# Designing a minibinder against a MIP18 family-like protein

The target is a MIP18 family-like domain-containing protein from Rhizobiaceae, and the sequence used here may be just one domain of it.

Target sequence: MPQLEPGSVQQTEAIHKALEIVIDPELGRSIVDIGLIYAIRSDIDGNVVVTMTTTAPGCPATSFLVEAVRNCVADLESIGTVEVNLTYDPPWTPERMAS

Starting binder, a helical minibinder of 83 residues: SLSKFEQARLIFENALEAVRKGKLSVKMLAMVMEFAGEQLEESSPEELEELIRLIEEGAKDLDEDHRRVFEDFKRFIEELRNR

This is the structural model for those sequences.
């Protein structure tokens, strides 16, 4: 299989846009707007890696958010596999929110 | 921080707004409402009655498929209330 490299800008932009519907239940805002999505990578076969965080480690909503992201991306056209990489490095801060 | 009931209510209100904007699929709505329902386990009967009213008022004008998800959520809440 090819190495995971950036796919088209159009595909990664579509993934980022689609993730706007995923809401963080603690803050009541889109996970995109509050800056929980650190990176999106895709390859030419549509295999996707989303790197994300949550507002705090150990939040009860963590597994819900990871699963919601995975399902949201998997529902898009031309998607192969979806991997969600949860990280707290760097830790999230409120400065990541869209103004 | 928000209580479990307040989290569930916020999830419902945001999901309803997203559905009205055409931004939330039926599949995603079902996942979101299932998570909201998990937060309601220890809610008081008064809180559950309030949420039932909000669902009835907010979901009445939606398309059938999205409305069915909210009706299933309401039915779950009615079952919790009756325990």
């Amino acid at each position: 299989m090819p190495q995971l490299e950036p796919g088209s800008v159009q595909q990664t932009e579509a993934i980022h846009k689609a993730l706007e519907i995923v809401i963080d239940p603690e803050l009541g805002r889109s996970i995109v707007d509050i800056g929980l999505i650190y990176a999106i990578r895709s390859d030419i076969d549509g295999n996707v890696v989303v790197t994300m965080t949550t507002t705090a480690p150990g939040c009860p909503a963590t597994s819900f958010l990871v699963e919601a992201v995975r399902n949201c991306v998997a529902d898009l056209e031309s998607i192969g596999t979806v991997e969600v990489n949860l990280t707290y490095d760097p830790p999230w801060t409120p400065e990541r929110m869209a103004s | 921080s928000l209580s479990k009931f307040e989290q569930a209510r916020l999830i419902f209100e945001n999901a309803l707004e997203a559905v009205r904007k055409g931004k939330l699929s039926v599949k995603m709505l079902a996942m979101v409402m299932e998570f909201a329902g998990e937060q309601l386990e220890e809610s008081s009967p008064e809180e559950l009655e309030e949420l039932i009213r909000l669902i009835e008022e907010g979901a009445k004008d939606l398309d059938e498929d999205h409305r069915r998800v909210f009706e299933d959520f309401k039915r779950f809440i009615e079952e919790l209330r009756n325990r």

The site combines a helical surface of the target (I21, A61, F64, E67, A68, N71, C72 and D75) with a neighbouring loop (V22, I23, P25, E26, L27 and G28). All structures and binding effects here are computed, not measured. Each candidate is made from the working design, the best so far, and compared with it.

## 1. L24M

Binder L24 sits in a loop and rests against target I21. Does binding survive L24M intact?

Prediction: Yes, and it improves greatly. M24 only grazes I21, while binder M31 gains contact with target F64. The flexible methionine may let the neighbouring helix settle differently, though the contacts do not explain so large a gain. L24M enters the working design.

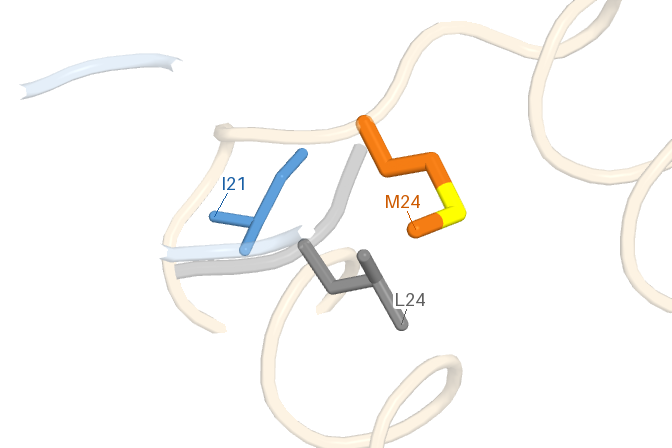
L24M beside target I21, with the old side chain in gray, the new one in orange and the target's residues in blue. Throughout, dashed lines are the polar contacts of just the one model drawn; only those that persist from model to model count as bonds in the text.

## 2. L10E and N14D

On the binder's first helix, L10 touches target I23 and G28, and N14 touches I23. How do L10E and N14D together affect recognition of the target?

Prediction: Recognition suffers badly. The binder adopts a different pose, with E10 against target S63 and near the like charge of E67, and D14 hydrogen-bonded to S63. Acidic side chains probably suit the nonpolar surface around I23 poorly, although the blame cannot be divided between them. Neither is kept.

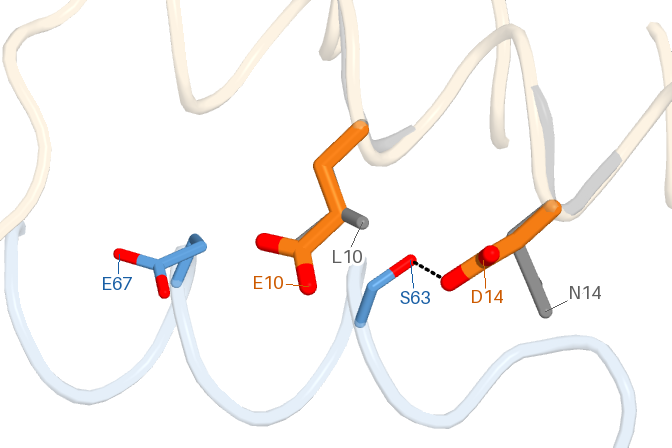
L10E and N14D with target S63 and E67, the old binder laid onto the new pose.

## 3. F35L

Binder F35, on the second helix, lies against target P25, A61 and F64. Judge the F35L variant: does binding drop?

Prediction: Yes, it drops steeply. The candidate has no reliable placement on the target. Leucine is still hydrophobic, but it lacks the flat ring that probably fits between the target's proline and phenylalanine. F35 stays.

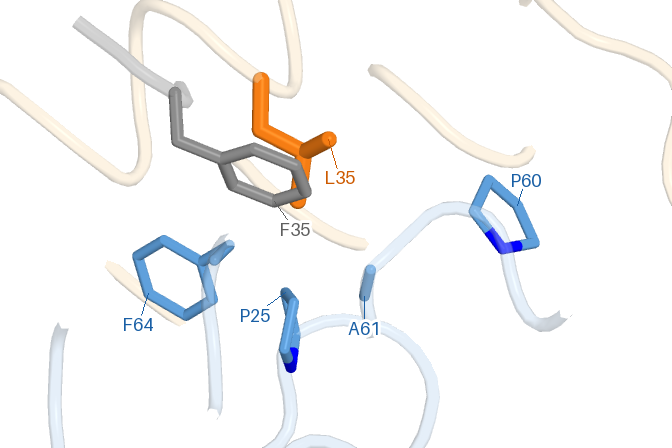
F35L with target P25, P60, A61 and F64.

## 4. K23L and V32L

Binder K23, in a loop, just brushes target I21, and V32, on the second helix, contacts F64. Briefly: what do K23L and V32L do to binding?

Prediction: They impair it severely. Yet L23 now rests on I21 and L32 still meets F64, so the contacts offer no clear cause. The longer side chain at 32 might crowd the interface, but either change could be responsible. Both are discarded.

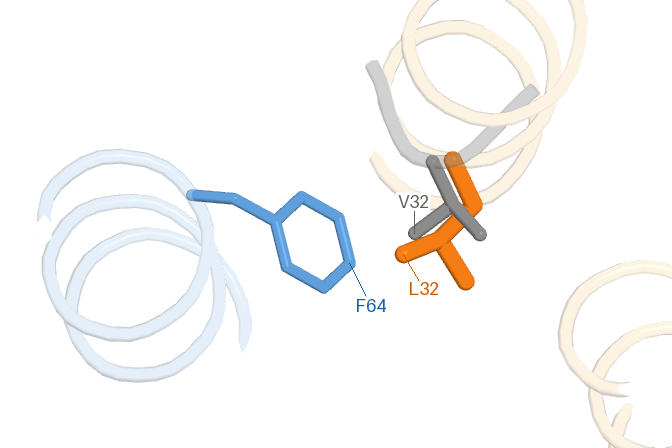
V32L beside target F64.

## 5. Q7N and S25N

Binder Q7, on the first helix, touches target P25, while the binder's loop residue S25 hydrogen-bonds to target D75. Does binding survive Q7N and S25N intact?

Prediction: No, it weakens sharply. The pose shifts. N7 lies against target E26 and hydrogen-bonds to it, and binder K27 gains a salt bridge to D75, but N25 loses the serine's hydrogen bond and only skims I21. The new polar contacts apparently cannot make up for the original arrangement, so the working design stands.

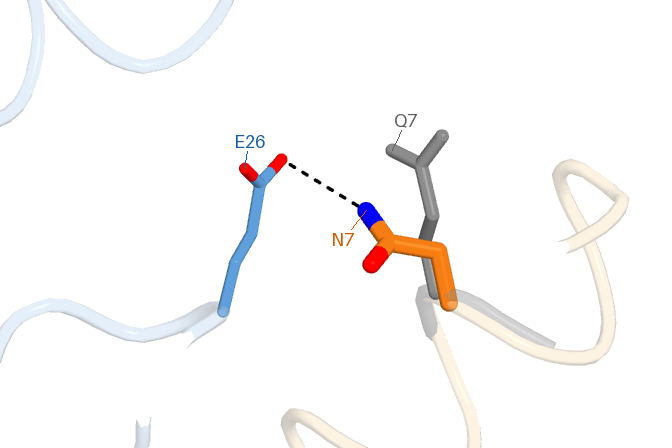
Q7N beside target E26, the old binder laid onto the new pose.

## 6. N14W and F35T

Binder N14 meets target I23, and F35 meets P25, A61 and F64. What happens to recognition with N14W and F35T?

Prediction: Recognition suffers heavily. No convincing pose emerges. Losing the ring at 35 may be enough, as it was with leucine, so this says little about the bulky tryptophan at 14. Neither change goes forward.

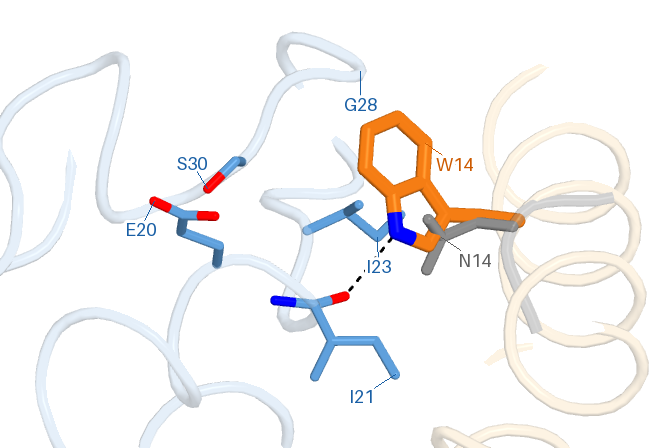
N14W with target E20, I21, I23, G28 and S30.

## 7. M31L

Binder M31, on the second helix, lies across target F64, E67 and A68. Consider the M31L variant: does binding drop?

Prediction: No, it holds steady. L31 touches the same residues, suggesting that either medium-sized nonpolar side chain can cover this patch. With no clear gain, the working design keeps M31.

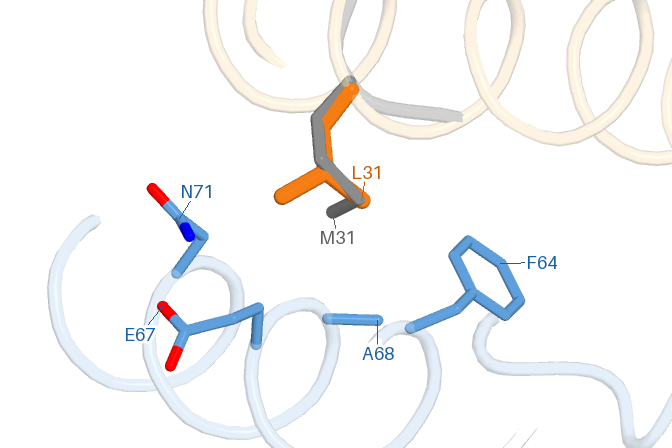
M31L with target F64, E67, A68 and N71.

## 8. M31Y

The same binder methionine, resting on target F64, E67 and A68, now becomes tyrosine. In short, what does M31Y do to binding?

Prediction: It impairs it. Y31 retains contact with E67 but loses F64 and A68. The large, rigid ring probably cannot lie where an aliphatic side chain does. The change is dropped.

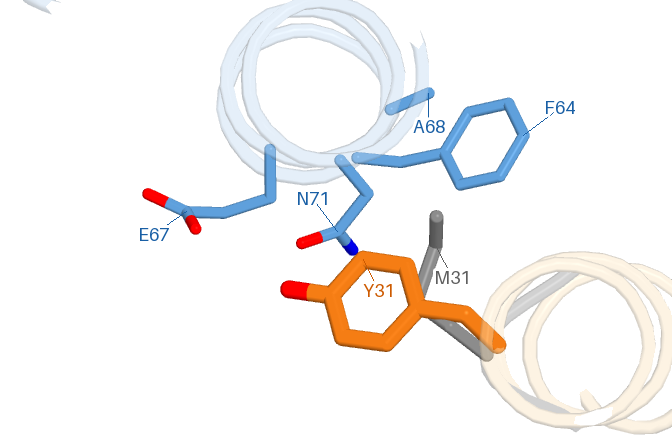
M31Y with target F64, E67, A68 and N71.

## 9. I11L and F76R

Binder I11, on the first helix, contacts target P25, whereas F76, on the fourth, has no lasting contact with the target. Does binding survive I11L and F76R intact?

Prediction: Yes, and it improves. L11 keeps P25 and also reaches F64, and binder Q7 picks up target E26. R76 still makes no consistent contact. Leucine branches farther from the backbone than isoleucine, which may help it span the target's loop and helix, but an indirect effect of F76R cannot be excluded. Both join the working design.

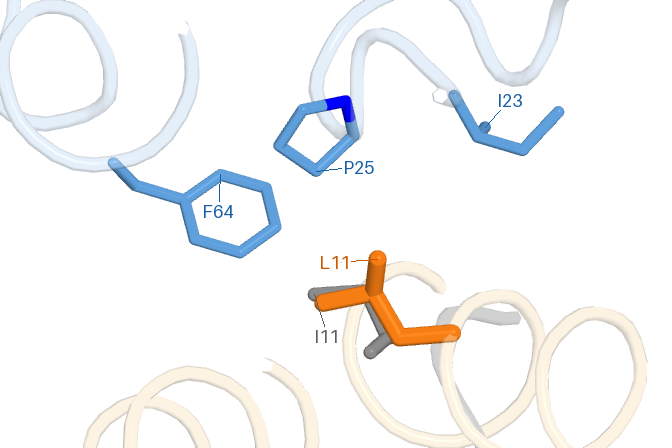
I11L with target I23, P25 and F64.

## 10. L10V and M31L

Binder L10 touches target I23 and G28, and M31 now rests on F64 and A68. How do L10V and M31L together affect recognition?

Prediction: Recognition improves. V10 keeps G28 while binder L11 takes up I23, and L31 covers F64, E67 and A68. Binder S1 and L2 gain contact with target E26, although binder M28 loses I21. A smaller residue at 10 may let the first helix settle along the target's loop. M31L alone was neutral in an earlier design, but L10V is never tried alone, so the credit belongs to the pair. Both are carried forward.

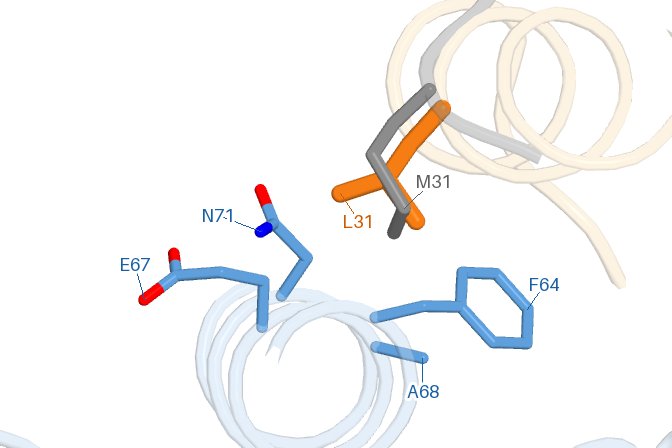
M31L with target F64, E67, A68 and N71.

## 11. L31V and F35H

Binder L31 covers target F64, E67 and A68, and F35 lies against P25, A61 and F64. Judge the variant with L31V and F35H: does binding drop?

Prediction: No, it stays about level. V31 keeps F64 and E67, H35 keeps only F64, and binder L11 loses I23. Histidine's flat ring may preserve something that leucine and threonine could not supply at 35, at least alongside V31. The working design remains as it is.

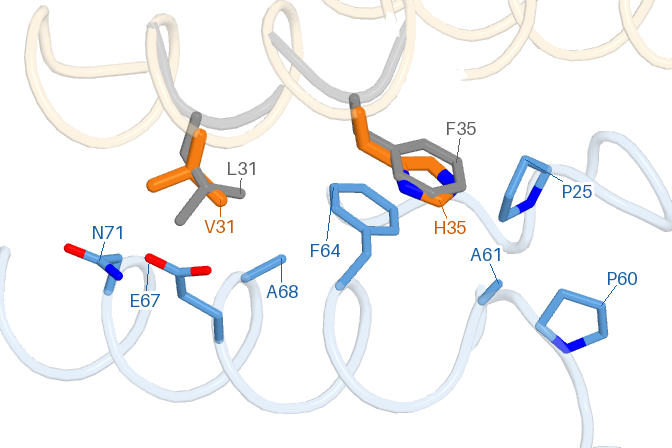
L31V and F35H with target P25, P60, A61, F64, E67, A68 and N71.

## 12. L2A and M28R

Near the binder's N-terminus, L2 touches target E26 and L27 and forms a backbone-to-backbone hydrogen bond with E26. On the second helix, M28 rests on target A68, N71 and C72. Briefly: what do L2A and M28R do to binding?

Prediction: They impair it greatly. The binder's position becomes uncertain. Arginine plausibly forces a charge into a largely nonpolar spot, and alanine gives up most of leucine's packing surface, so either could matter. L2 and M28 stay.

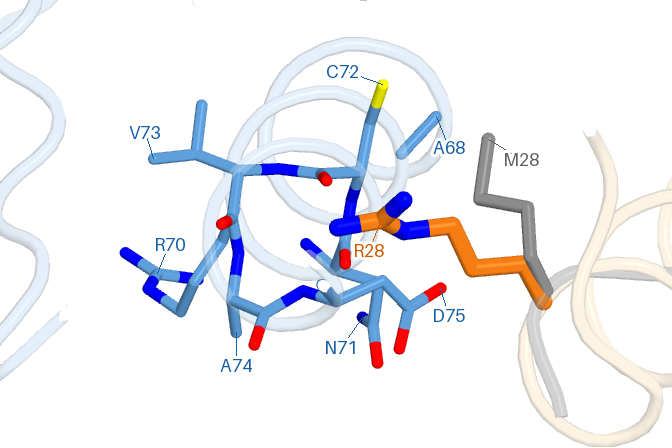
M28R with target A68, N71, C72 and nearby residues, the variant laid onto the earlier design's pose.

## 13. V10T

Binder V10 sits against G28 in the target's loop. Does binding survive V10T intact?

Prediction: Yes, essentially intact. T10 also meets G28. Threonine has nearly the shape of valine, which suggests that a compact side chain can carry a hydroxyl here at little cost. V10 is retained.

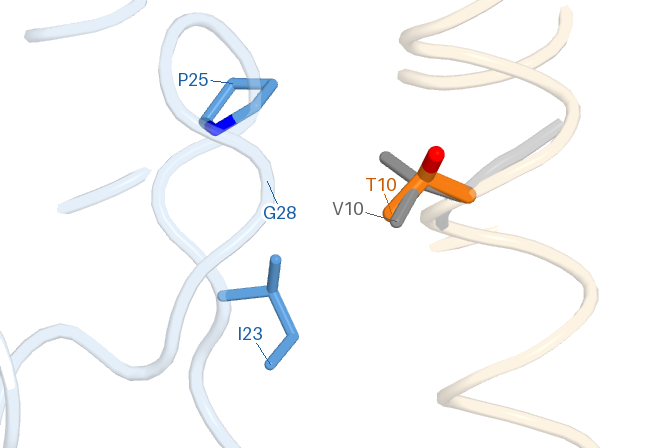
V10T with target I23, P25 and G28.

## 14. K23H and F35M

Binder K23 now rests on target I21, and F35 still contacts P25, A61 and F64. What do K23H and F35M mean for recognition?

Prediction: Recognition suffers severely. No dependable pose is found. The result fits a need for a ring at 35, but position 23 also changed in another poor candidate, so K23H may contribute. Neither is adopted.

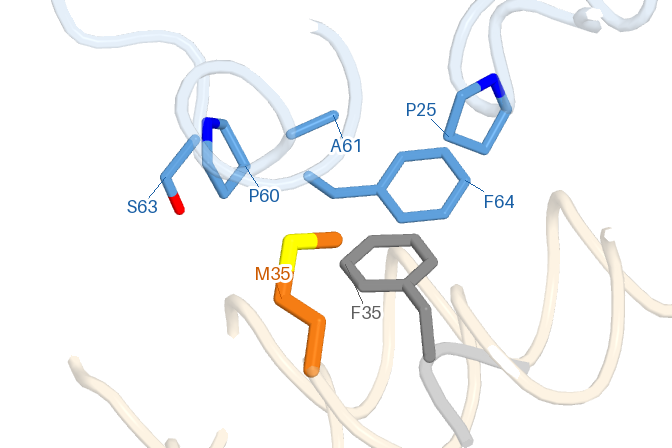
F35M with target P25, P60, A61, S63 and F64.

## 15. M24I

Binder M24, in its loop, now lies against target I21. Consider the M24I variant: does binding drop?

Prediction: No, it holds steady. I24 still contacts I21, although binder A18 no longer does. Methionine is therefore not uniquely suited here, and the contacts leave unexplained why leucine did so much worse in the starting design. M24 stays.

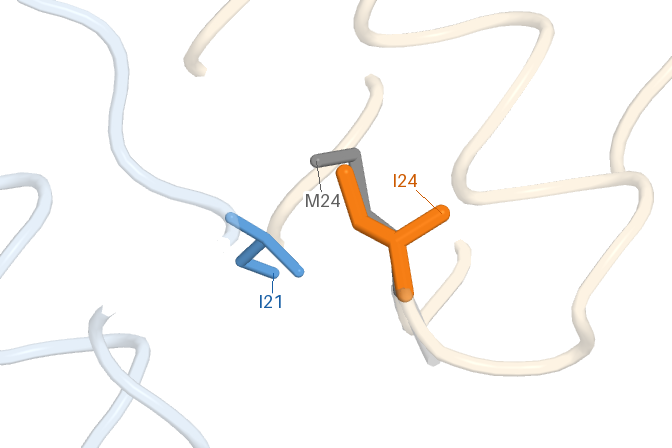
M24I beside target I21.

## 16. K27E

Binder K27, on the second helix, formed a salt bridge with target D75 in the starting design but now only brushes N71. In short, what does K27E do to binding?

Prediction: It has no appreciable effect. E27 makes no persistent contact with the target. This position probably faces mostly solvent in the current pose, so reversing its charge costs little. The working design keeps K27.

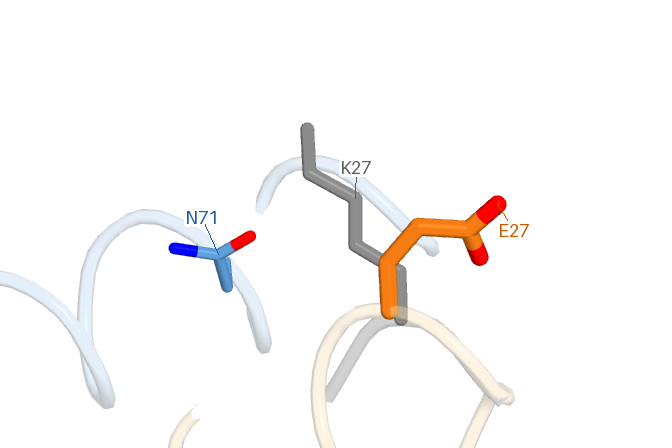
K27E beside target N71.

## The final design

The best design overall is candidate 10, carrying L10V, I11L, L24M, M31L and F76R. It is predicted to bind far better than the starting design, and its interface is modelled with confidence.

Final sequence: SLSKFEQARVLFENALEAVRKGKMSVKMLALVMEFAGEQLEESSPEELEELIRLIEEGAKDLDEDHRRVFEDFKRRIEELRNR

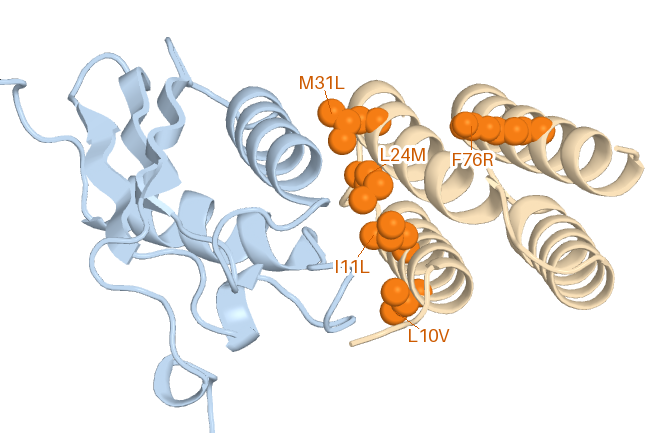
The whole final complex, with the target in pale blue, the binder in pale orange and the side chains that differ from the start as orange spheres.

## What this target wants from a binder

The predictions favor a mostly nonpolar interface centred on target P25 and F64, which binder L11 and F35 both reach. Position 35 appears to want a flat ring: phenylalanine serves, histidine is tolerated alongside V31, and every candidate with leucine, threonine or methionine there fares far worse, though only leucine is tested alone.

Along the target's helix, the predictions favor an aliphatic side chain at binder 31, such as leucine or methionine, over tyrosine. At the target's loop, compact valine or threonine suits binder 10, and methionine or isoleucine suits binder 24 against target I21.

The modelled interface also uses binder L2 and Q7 at target E26, N14 at I23, K23 at I21, M28 at A68 and C72, V32 at F64, and the hydrogen bond from S25 to D75. These positions change only in pairs, always with large predicted losses, so keeping them is prudent even though their individual roles are unresolved. In particular, the predictions argue against acidic residues at 10 and 14 together, and against shortening L2 while placing arginine at 28. The charge at binder 27 appears to matter little.